# Fitting a minibinder to RimM

A histidine sits in a loop at the middle of this site on RimM, a ribosome maturation factor from Clostridia. Around it lie hydrophobic strands and loops rich in aromatic and acidic side chains. The binder is an 83-residue miniprotein with a long C-terminal tail.

Target sequence: MIEIGKILKAHGIRGGLKARLFSDNFSGFEERGYAYADAAGETRIEYTVERIAPPYMFIRIKGVETRNDAEKYEGVFLYLDRSELEELPKGEYYIADLIGLEVMDGEGGRLGRITDVLQHGAADVYVVKGERDFMFPALKRVIRDVDVGKGVMTVDAKALEEVAVYD

Starting binder sequence: MPDIAEILRRLARRNGVAALERMPHGLLKIIARDPQGRRRVFLLPLDPDYSDDEIVERIEALLESYRNKHYRLYRSPLYEYPQ

The predicted pose of the binder on its target:
């Protein structure tokens, strides 16, 4: 089971809850309307979304109608099975699947492993730890191939050189 | 055209930013020091439409992102940018 969010606090007087979503797919969370309240997937909850304020969602859990009942959920993680996650189109990846990929230059050079993805600018930035640490933007002209199953990202060495920041 | 000197002045006092360097392809290199004095280097791809205020906000968020560990189910597309 994968953590998809956390219930933070009771919100309001009628059993509302403030939750933090660990995904950027807020509409998918709203449409699904269920999650598991334990890592074993033994406790299924049904919810509706009252308001979205990223990264927060304000939800109501079926059968939770008082603040006292809502307070029992404070600190509870929400889970889904990995197979219940949406399959992504080509050229789009979960950050969890990018972390740990070996970055290779296509000529036998191993450049290091992705340790972080930064999402603050006009393109995402991948952080690589290796013999030399560096960062580079996630551009189609730089990234030739991403094979999550084999754990490899292949880059164009010349294109990477133009945009990489070392140290 | 962002005013790099003004953006640096705003961030140096509050965020420990030591330098901002324009790179080719609309990229901004950010050099900052943490409270322990360690040098940290970051990269921010710029959109031509970003205002100076928006650039400051994005740099502030980038520098604070280490505290938010629960983003692994966020999606990362490959981009055509920068041009």
């Amino acid at each position: 089971m994968i953590e998809i969010g956390k219930i933070l606090k009771a919100h309001g007087i009628r059993g509302g809850l403030k939750a933090r979503l660990f995904s950027d797919n807020f509409s998918g969370f709203e449409e699904r309307g269920y999650a598991y309240a334990d890592a074993a997937g033994e406790t299924r909850i049904e919810y509706t979304v009252e308001r979205i304020a990223p990264p927060y969602m304000f939800i109501r859990i079926k059968g939770v109608e008082t603040r006292n009942d809502a307070e029992k959920y404070e600190g509870v993680f929400l889970y889904l099975d990995r197979s219940e996650l949406e399959e992504l189109p080509k050229g789009e990846y979960y950050i969890a699947d990018l972390i740990g990929l070996e970055v290779m230059d296509g000529e036998g050079g191993r450049l290091g492993r992705i340790t972080d993805v930064l999402q603050h600018g006009a393109a995402d930035v991948y952080v690589v730890k290796g013999e030399r640490d560096f960062m580079f933007p996630a551009l189609k002209r730089v990234i030739r191939d991403v094979d999550v199953g084999k754990g490899v990202m292949t880059v164009d060495a010349k294109a990477l050189e133009e945009v990489a920041v070392y140290d | 055209m962002p005013d790099i000197a003004e953006i640096l002045r705003r961030l140096a006092r509050r965020n420990g930013v030591a330098a901002l360097e324009r790179m080719p392809h609309g990229l901004l290199k950010i050099i900052a020091r943490d409270p322990q004095g360690r040098r940290r280097v970051f990269l921010l791809p710029l959109d031509p439409d970003y205002s100076d205020d928006e650039i400051v906000e994005r740099i502030e968020a980038l520098l604070e992102s280490y505290r938010n560990k629960h983003y692994r189910l966020y999606r990362s597309p490959l981009y055509e940018y920068p041009q």

All structures here are computed, and each effect comes from comparing predicted interfaces, with nothing measured. Every variant makes substitutions in the best binder so far, called the template.

At the start, the binder's sheet covers the target's Met135, Val163 and Val165, and its second helix meets that histidine, His120. The tail runs along the target's Tyr93 to Ala96.

## The tail and the rim of the histidine loop

Would p.Tyr74Ile with p.Pro82Phe be a step backward? Binder Tyr74 lies against the target's Phe22, Ser23, Asp24 and Ile95, while Pro82 has no steady partner. Yes, predicted binding worsens. Ile74 keeps the same neighbors and Phe82 reaches the target's Ala123, Pro137 and Leu139, but binder Tyr79 and Tyr81 leave target Ala122. The new ring may unsettle the tail, or isoleucine may fill tyrosine's space poorly.

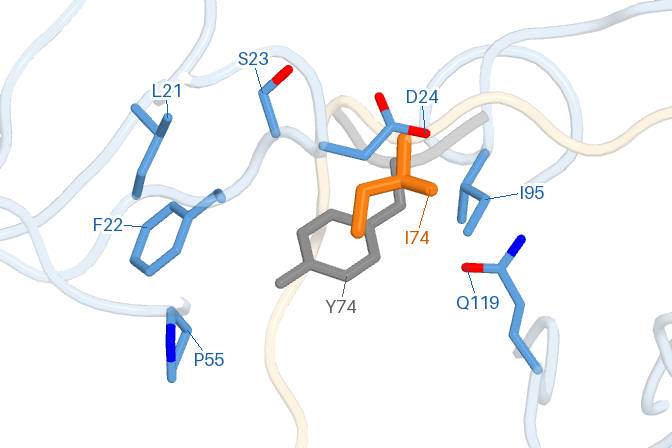
p.Tyr74Ile near the target's Phe22, Ser23, Asp24 and Ile95, with the old side chain gray, the new one orange and target residues blue. Only one of the repeated predictions is pictured each time, with dashes for its possible hydrogen bonds; the text goes by what most predictions agree on, which may be fewer bonds.

How does p.Ser76Arg rate? Binder Ser76 pairs its backbone with the target's Tyr93 and hydrogen-bonds to Asp124 and Tyr126. Beneficial, by the prediction, and this becomes the template. Arg76 gives up those bonds and only grazes the target's Asp24, Glu92, Tyr93 and Gln119. Positive charge may suit the acidic surroundings, though such light contact hardly explains the gain.

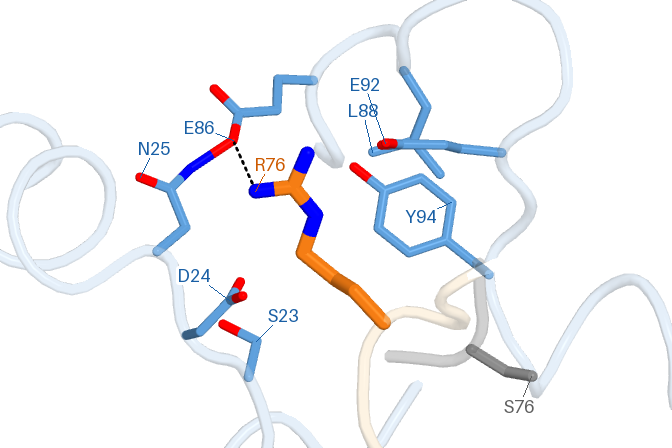
p.Ser76Arg among the target's Asp24, Glu86, Leu88, Glu92 and Tyr94, with the old binder overlaid on the new pose.

What is the expected effect of p.Leu46Val? Binder Leu46 just brushes the target's Ala122. It is expected to diminish binding, so the template stays. Val46 brushes the same residue, and binder Tyr50 now leans on it too. The contacts offer no explanation for the loss.

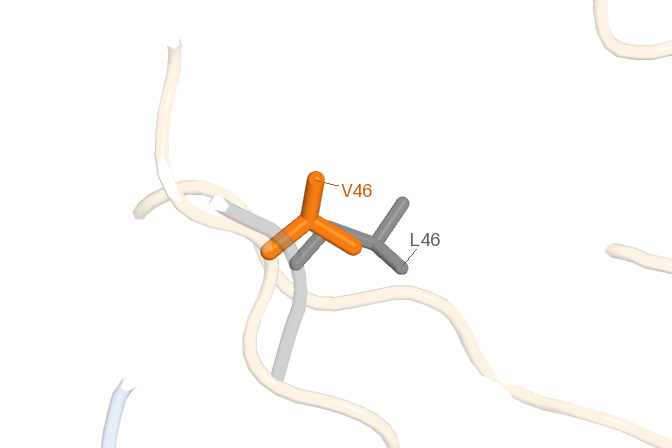
p.Leu46Val, with no target residue near enough to be drawn.

Does p.Ser65Gln raise, lower or preserve binding? Ser65, on the binder's second helix, makes only glancing contact with target His120. It roughly preserves predicted binding and is not kept. Gln65 hydrogen-bonds to His120 and the target backbone at Val117 and Gln119. However, the pose shifts and binder His25 loses its bond to target Glu162, so gains and losses may cancel.

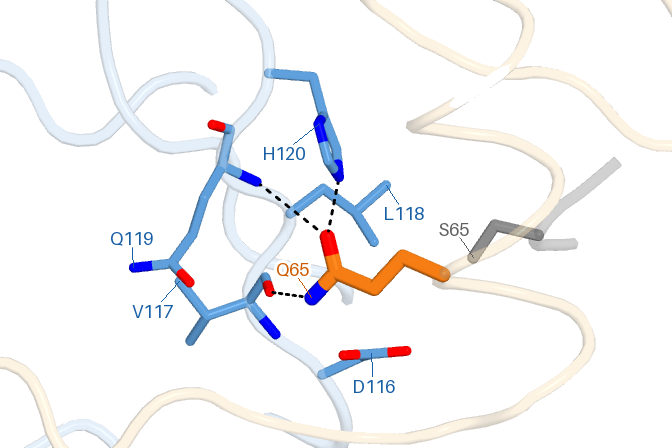
p.Ser65Gln beside the target's Asp116 to His120.

Would p.Arg40Met with p.Asp47Tyr set the binder back? Binder Arg40 is only just in reach of target Asp167, as is Asp47 of target Ala122. Yes, predicted binding becomes far worse, and both are dropped. Neither new residue holds a contact, the pose shifts, and binder Met23 leaves target Val165. The two charges may help position the sheet, but their roles cannot be separated.

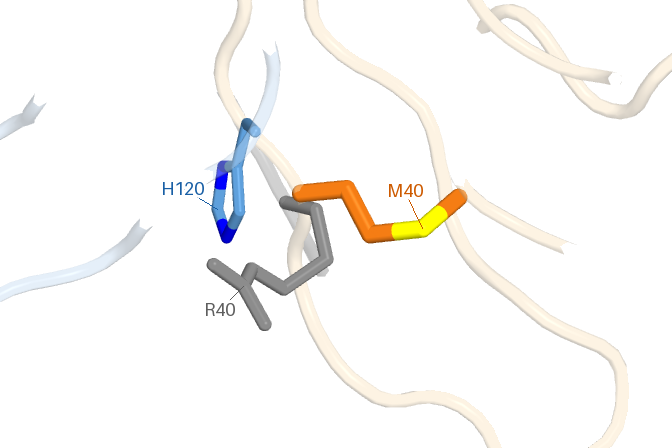
p.Arg40Met and the target's His120, with the old binder overlaid on the new pose.

## The base of the tail

How should we rate p.His70Arg with p.Gln83Asn? Neither original residue touches the target consistently. Most likely neutral for predicted binding, leaving the template unchanged. Arg70 forms a salt bridge with the target's Glu3 and rests on Phe77, while Asn83 skims Leu139 and Lys140. An ion pair at the edge may earn little because water competes for both charges.

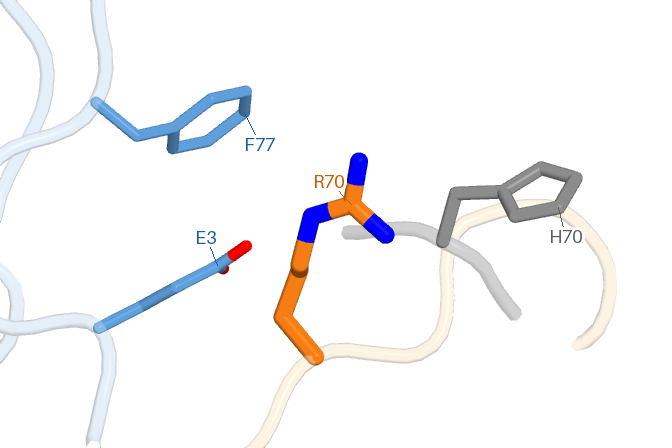
p.His70Arg with the target's Glu3 and Phe77, the old binder overlaid on the new pose.

What should we expect from p.Ala61Gly with p.Tyr71His? Binder Ala61 grazes target His120, and Tyr71 has no steady contact in this template. Essentially no effect on binding is expected, and neither is retained. Gly61 still grazes His120, and His71 comes lightly against the target's Glu3 and Phe22. Probably neither position bears much load here.

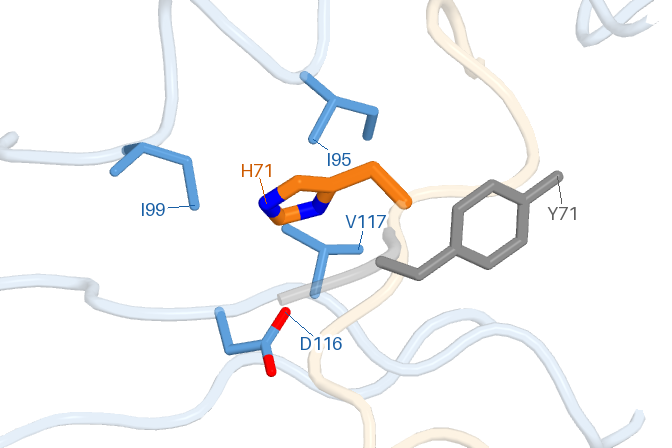
p.Tyr71His with the target's Ile95, Ile99, Asp116 and Val117, the old binder overlaid on the new pose.

## Both sides of the histidine loop

Do p.Pro45Asn and p.Pro77Ser together raise, lower or preserve binding? Binder Pro45 has a backbone bond to the target's Ala122 and contacts Ala123 and Val125, while Pro77 rests on target Tyr93. They raise predicted binding, and both enter the template.

Asn45 keeps the Ala122 bond and adds one to the backbone of Ala123. Ser77 pairs its backbone with Tyr93 and hydrogen-bonds to the target's Asp124 and Tyr126, the very job Ser76 once did. Proline cannot donate hydrogen bonds, so both replacements plausibly help, though neither is tested alone.

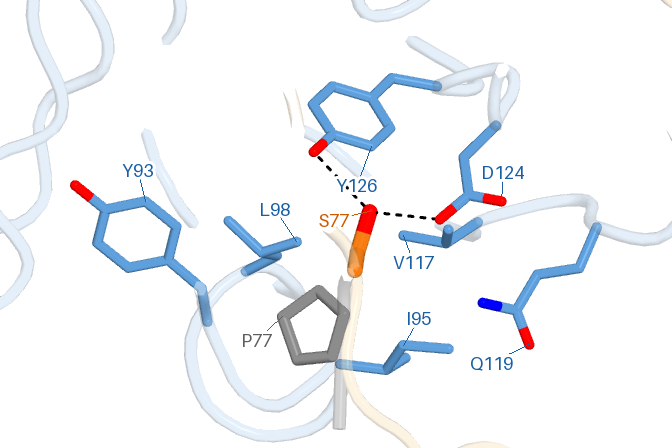
p.Pro77Ser facing the target's Tyr93, Asp124 and Tyr126.

Is p.Ser65Tyr a step backward? Binder Ser65 still barely reaches target His120. Yes, binding is predicted to worsen, so serine stays. Tyr65 spreads across the target's Asp116, Leu118 and His120, with hydrogen bonds to Asp116 and the Val117 backbone. Meanwhile binder Phe42 loses Leu118 and Arg58 stops packing against His120. As with glutamine, a larger residue here seems to buy contacts at the expense of others.

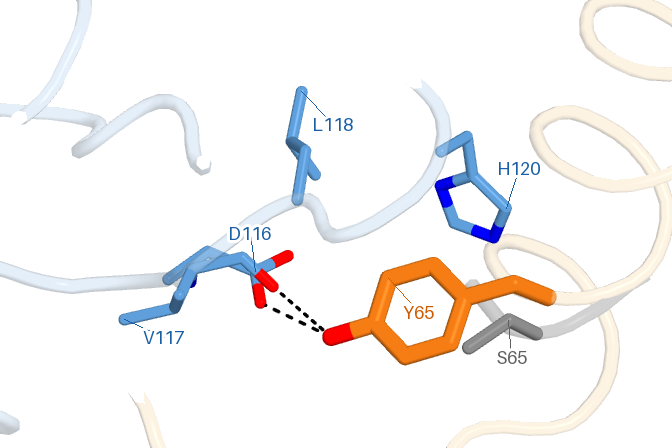
p.Ser65Tyr against the target's Asp116, Val117, Leu118 and His120.

## The hydrophobic patches

How does the combination of p.Leu43Ile, p.Tyr74His and p.Arg75Trp rate? Binder Leu43 covers the target's Val125, Met135 and Val165. Tyr74 sits among the target's Ile4, Phe22, Ser23, Leu85 and Tyr94, and Arg75 bonds to Gln119 and the Ile95 backbone. Harmful, the prediction says, and none is kept.

Ile43 adds the target's Phe136 and Pro137. Trp75 takes over the pocket Tyr74 occupied, leaving His74 with a backbone bond to Gln119. The tail seems to slip out of register to bury the larger ring, but any of the three could be responsible.

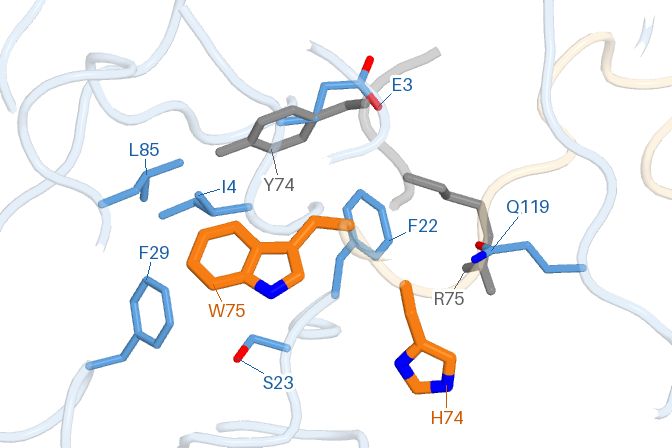
p.Tyr74His and p.Arg75Trp near the target's Ile4, Phe22, Leu85 and Gln119, with the old binder overlaid on the new pose.

What is expected of p.Leu43Ile with p.Ala61Glu? Binder Leu43 covers the same patch, and Ala61 now sits against target His120. Binding is expected to diminish sharply, and the pair is discarded. Ile43 keeps its neighbors and adds target Phe136, while Glu61 scarcely meets His120. A long acidic side chain may fit badly there, although isoleucine appears in both of these weaker variants and could share the blame.

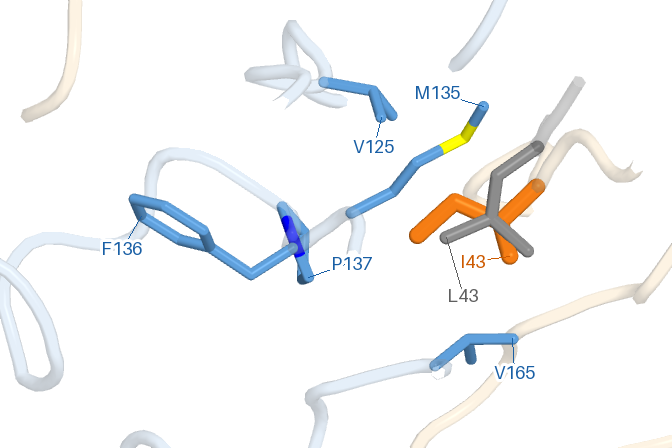
p.Leu43Ile over the target's Val125, Met135, Phe136, Pro137 and Val165.

## Charges and turns along the tail

Do p.Tyr71Glu and p.Tyr79Pro raise, lower or preserve binding? Binder Tyr71 rests on target Phe22. Tyr79 makes backbone bonds to the target's Gly91 and Lys140 and nestles by Tyr93 and Ile143. The pair raises predicted binding and is carried forward. Glu71 keeps Phe22 and gains a salt bridge with target Arg20. Pro79 loses both backbone bonds but fits against Tyr93, Lys140 and Ile143. Charge pairing, a stiffer tail or both could account for the gain.

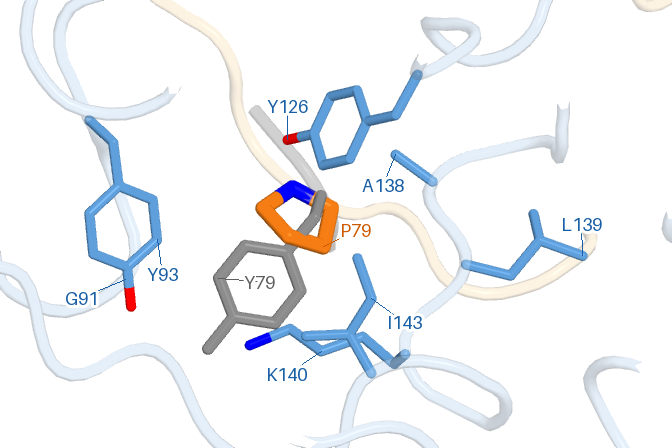
p.Tyr79Pro among the target's Gly91, Tyr93, Lys140 and Ile143.

Would p.Ala61Gly with p.Leu78Arg be a step backward? Binder Ala61 contacts target His120, and Leu78 lies on target Glu92. No, the prediction is more like standing still, so the template holds. Arg78 makes a salt bridge with Glu92, while Gly61 loosens its contact with His120. A small gain may be offsetting a small loss.

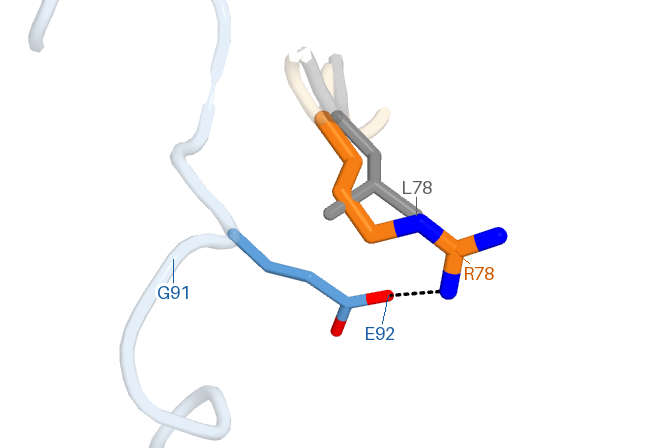
p.Leu78Arg beside the target's Gly91 and Glu92.

How do p.Ile31Thr, p.His70Arg and p.Leu78Arg rate together? Binder Ile31 has no steady target contact, His70 grazes target Glu3, and Leu78 lies on Glu92. Beneficial in the prediction, and all three join the template. Arg70 pairs with Glu3 and Arg78 with Glu92, while Thr31 stays out of contact. Binder Tyr74 also moves toward the target's Ile2 and Ala96. Each arginine appeared earlier in a neutral variant, so the bridges may help jointly, or Thr31 may act indirectly.

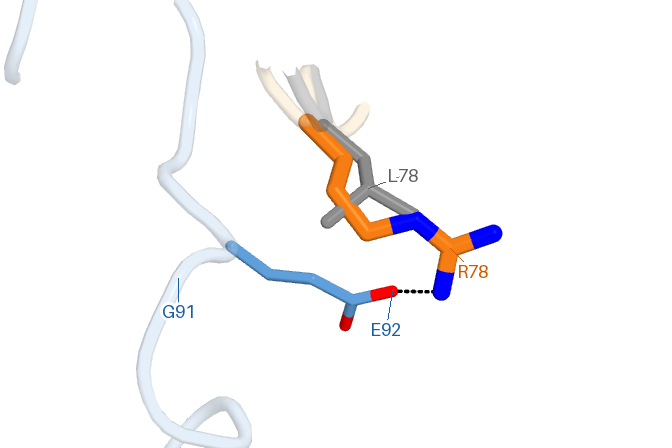
p.Leu78Arg, as part of the triple substitution, with the target's Gly91 and Glu92.

What is the expected effect of p.Arg58Glu with p.Arg75Asn? Binder Arg58 packs against target His120 and bonds to its backbone. Arg75 lies along the target's Ser23 and Asp24 and bonds to Ile95 and Gln119. They are expected to diminish binding and are left out. Glu58 bonds to the target's Gly121 backbone instead. Asn75 keeps its hydrogen bonds but no longer reaches Ser23 or Asp24. Losing long, positive side chains against a largely acidic target is a plausible cause.

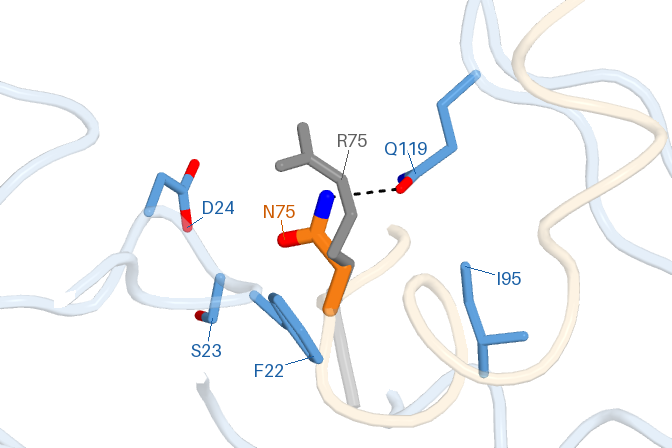
p.Arg75Asn near the target's Ser23, Asp24, Ile95 and Gln119.

Does p.Pro79Val raise, lower or preserve binding? Binder Pro79 contacts the target's Tyr93, Lys140 and Ile143. Predicted binding is about preserved, and proline stays. Val79 restores a backbone bond to target Gly91 and trades Tyr93 for Leu139. Either compact nonpolar residue seems adequate.

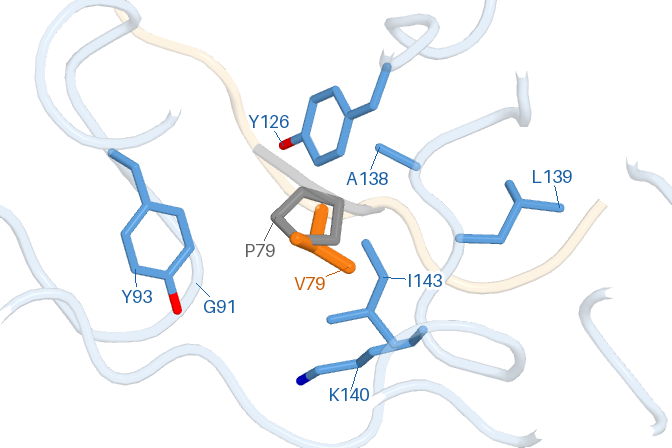
p.Pro79Val among the target's Gly91, Leu139, Lys140 and Ile143.

## What RimM wants from a binder

The best design carries p.Ile31Thr, p.Pro45Asn, p.His70Arg, p.Tyr71Glu, p.Ser76Arg, p.Pro77Ser, p.Leu78Arg and p.Tyr79Pro. Its interface is confidently modelled, and its predicted binding is far better than the starting binder's.

Final binder sequence: MPDIAEILRRLARRNGVAALERMPHGLLKITARDPQGRRRVFLLNLDPDYSDDEIVERIEALLESYRNKRERLYRRSRPEYPQ

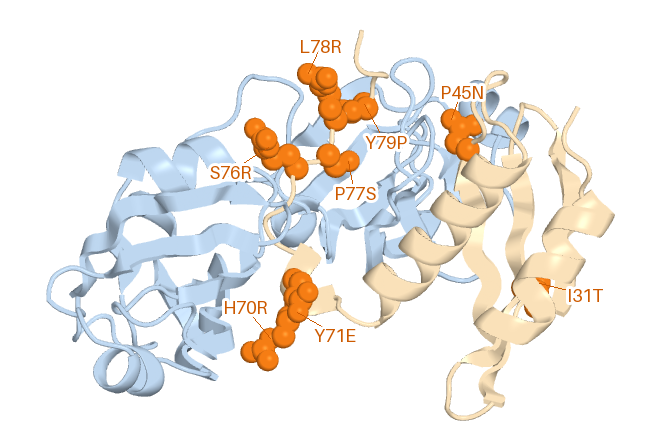
The final complex, with the target pale blue, the binder pale orange and side chains that differ from the start as orange spheres.

The predictions favor a hydrophobic sheet, with binder Met23, Leu27, Val41 and Leu43 covering the target's Val125, Met135, Pro137 and Val165. Around target His120, they favor Arg58 and Leu62 flanking small residues at 61 and 65, with binder Asn45 bonding to the loop's backbone.

They also favor a tail that pairs its backbone with the target's Tyr93, Ile95 and Ala96. This places binder Tyr74 in a nonpolar pocket, Ser77 against the target's Asp124 and Tyr126, and a compact residue at 79 by target Ile143. Complementary charges line the tail: binder Arg70, Arg76 and Arg78 meet the target's Glu3, Asp24 and Glu92, while binder Glu71 and Arg72 meet target Arg20 and Asp116.

The predictions argue against tyrosine at binder position 65 and valine at 46. More tentatively, since these changes come in combinations, they discourage glutamate at 58 or 61, isoleucine at 43, replacing Tyr74 or Arg75, and removing the charges at 40 and 47. Extra contacts at one position are worth little when they disturb the rest of the interface.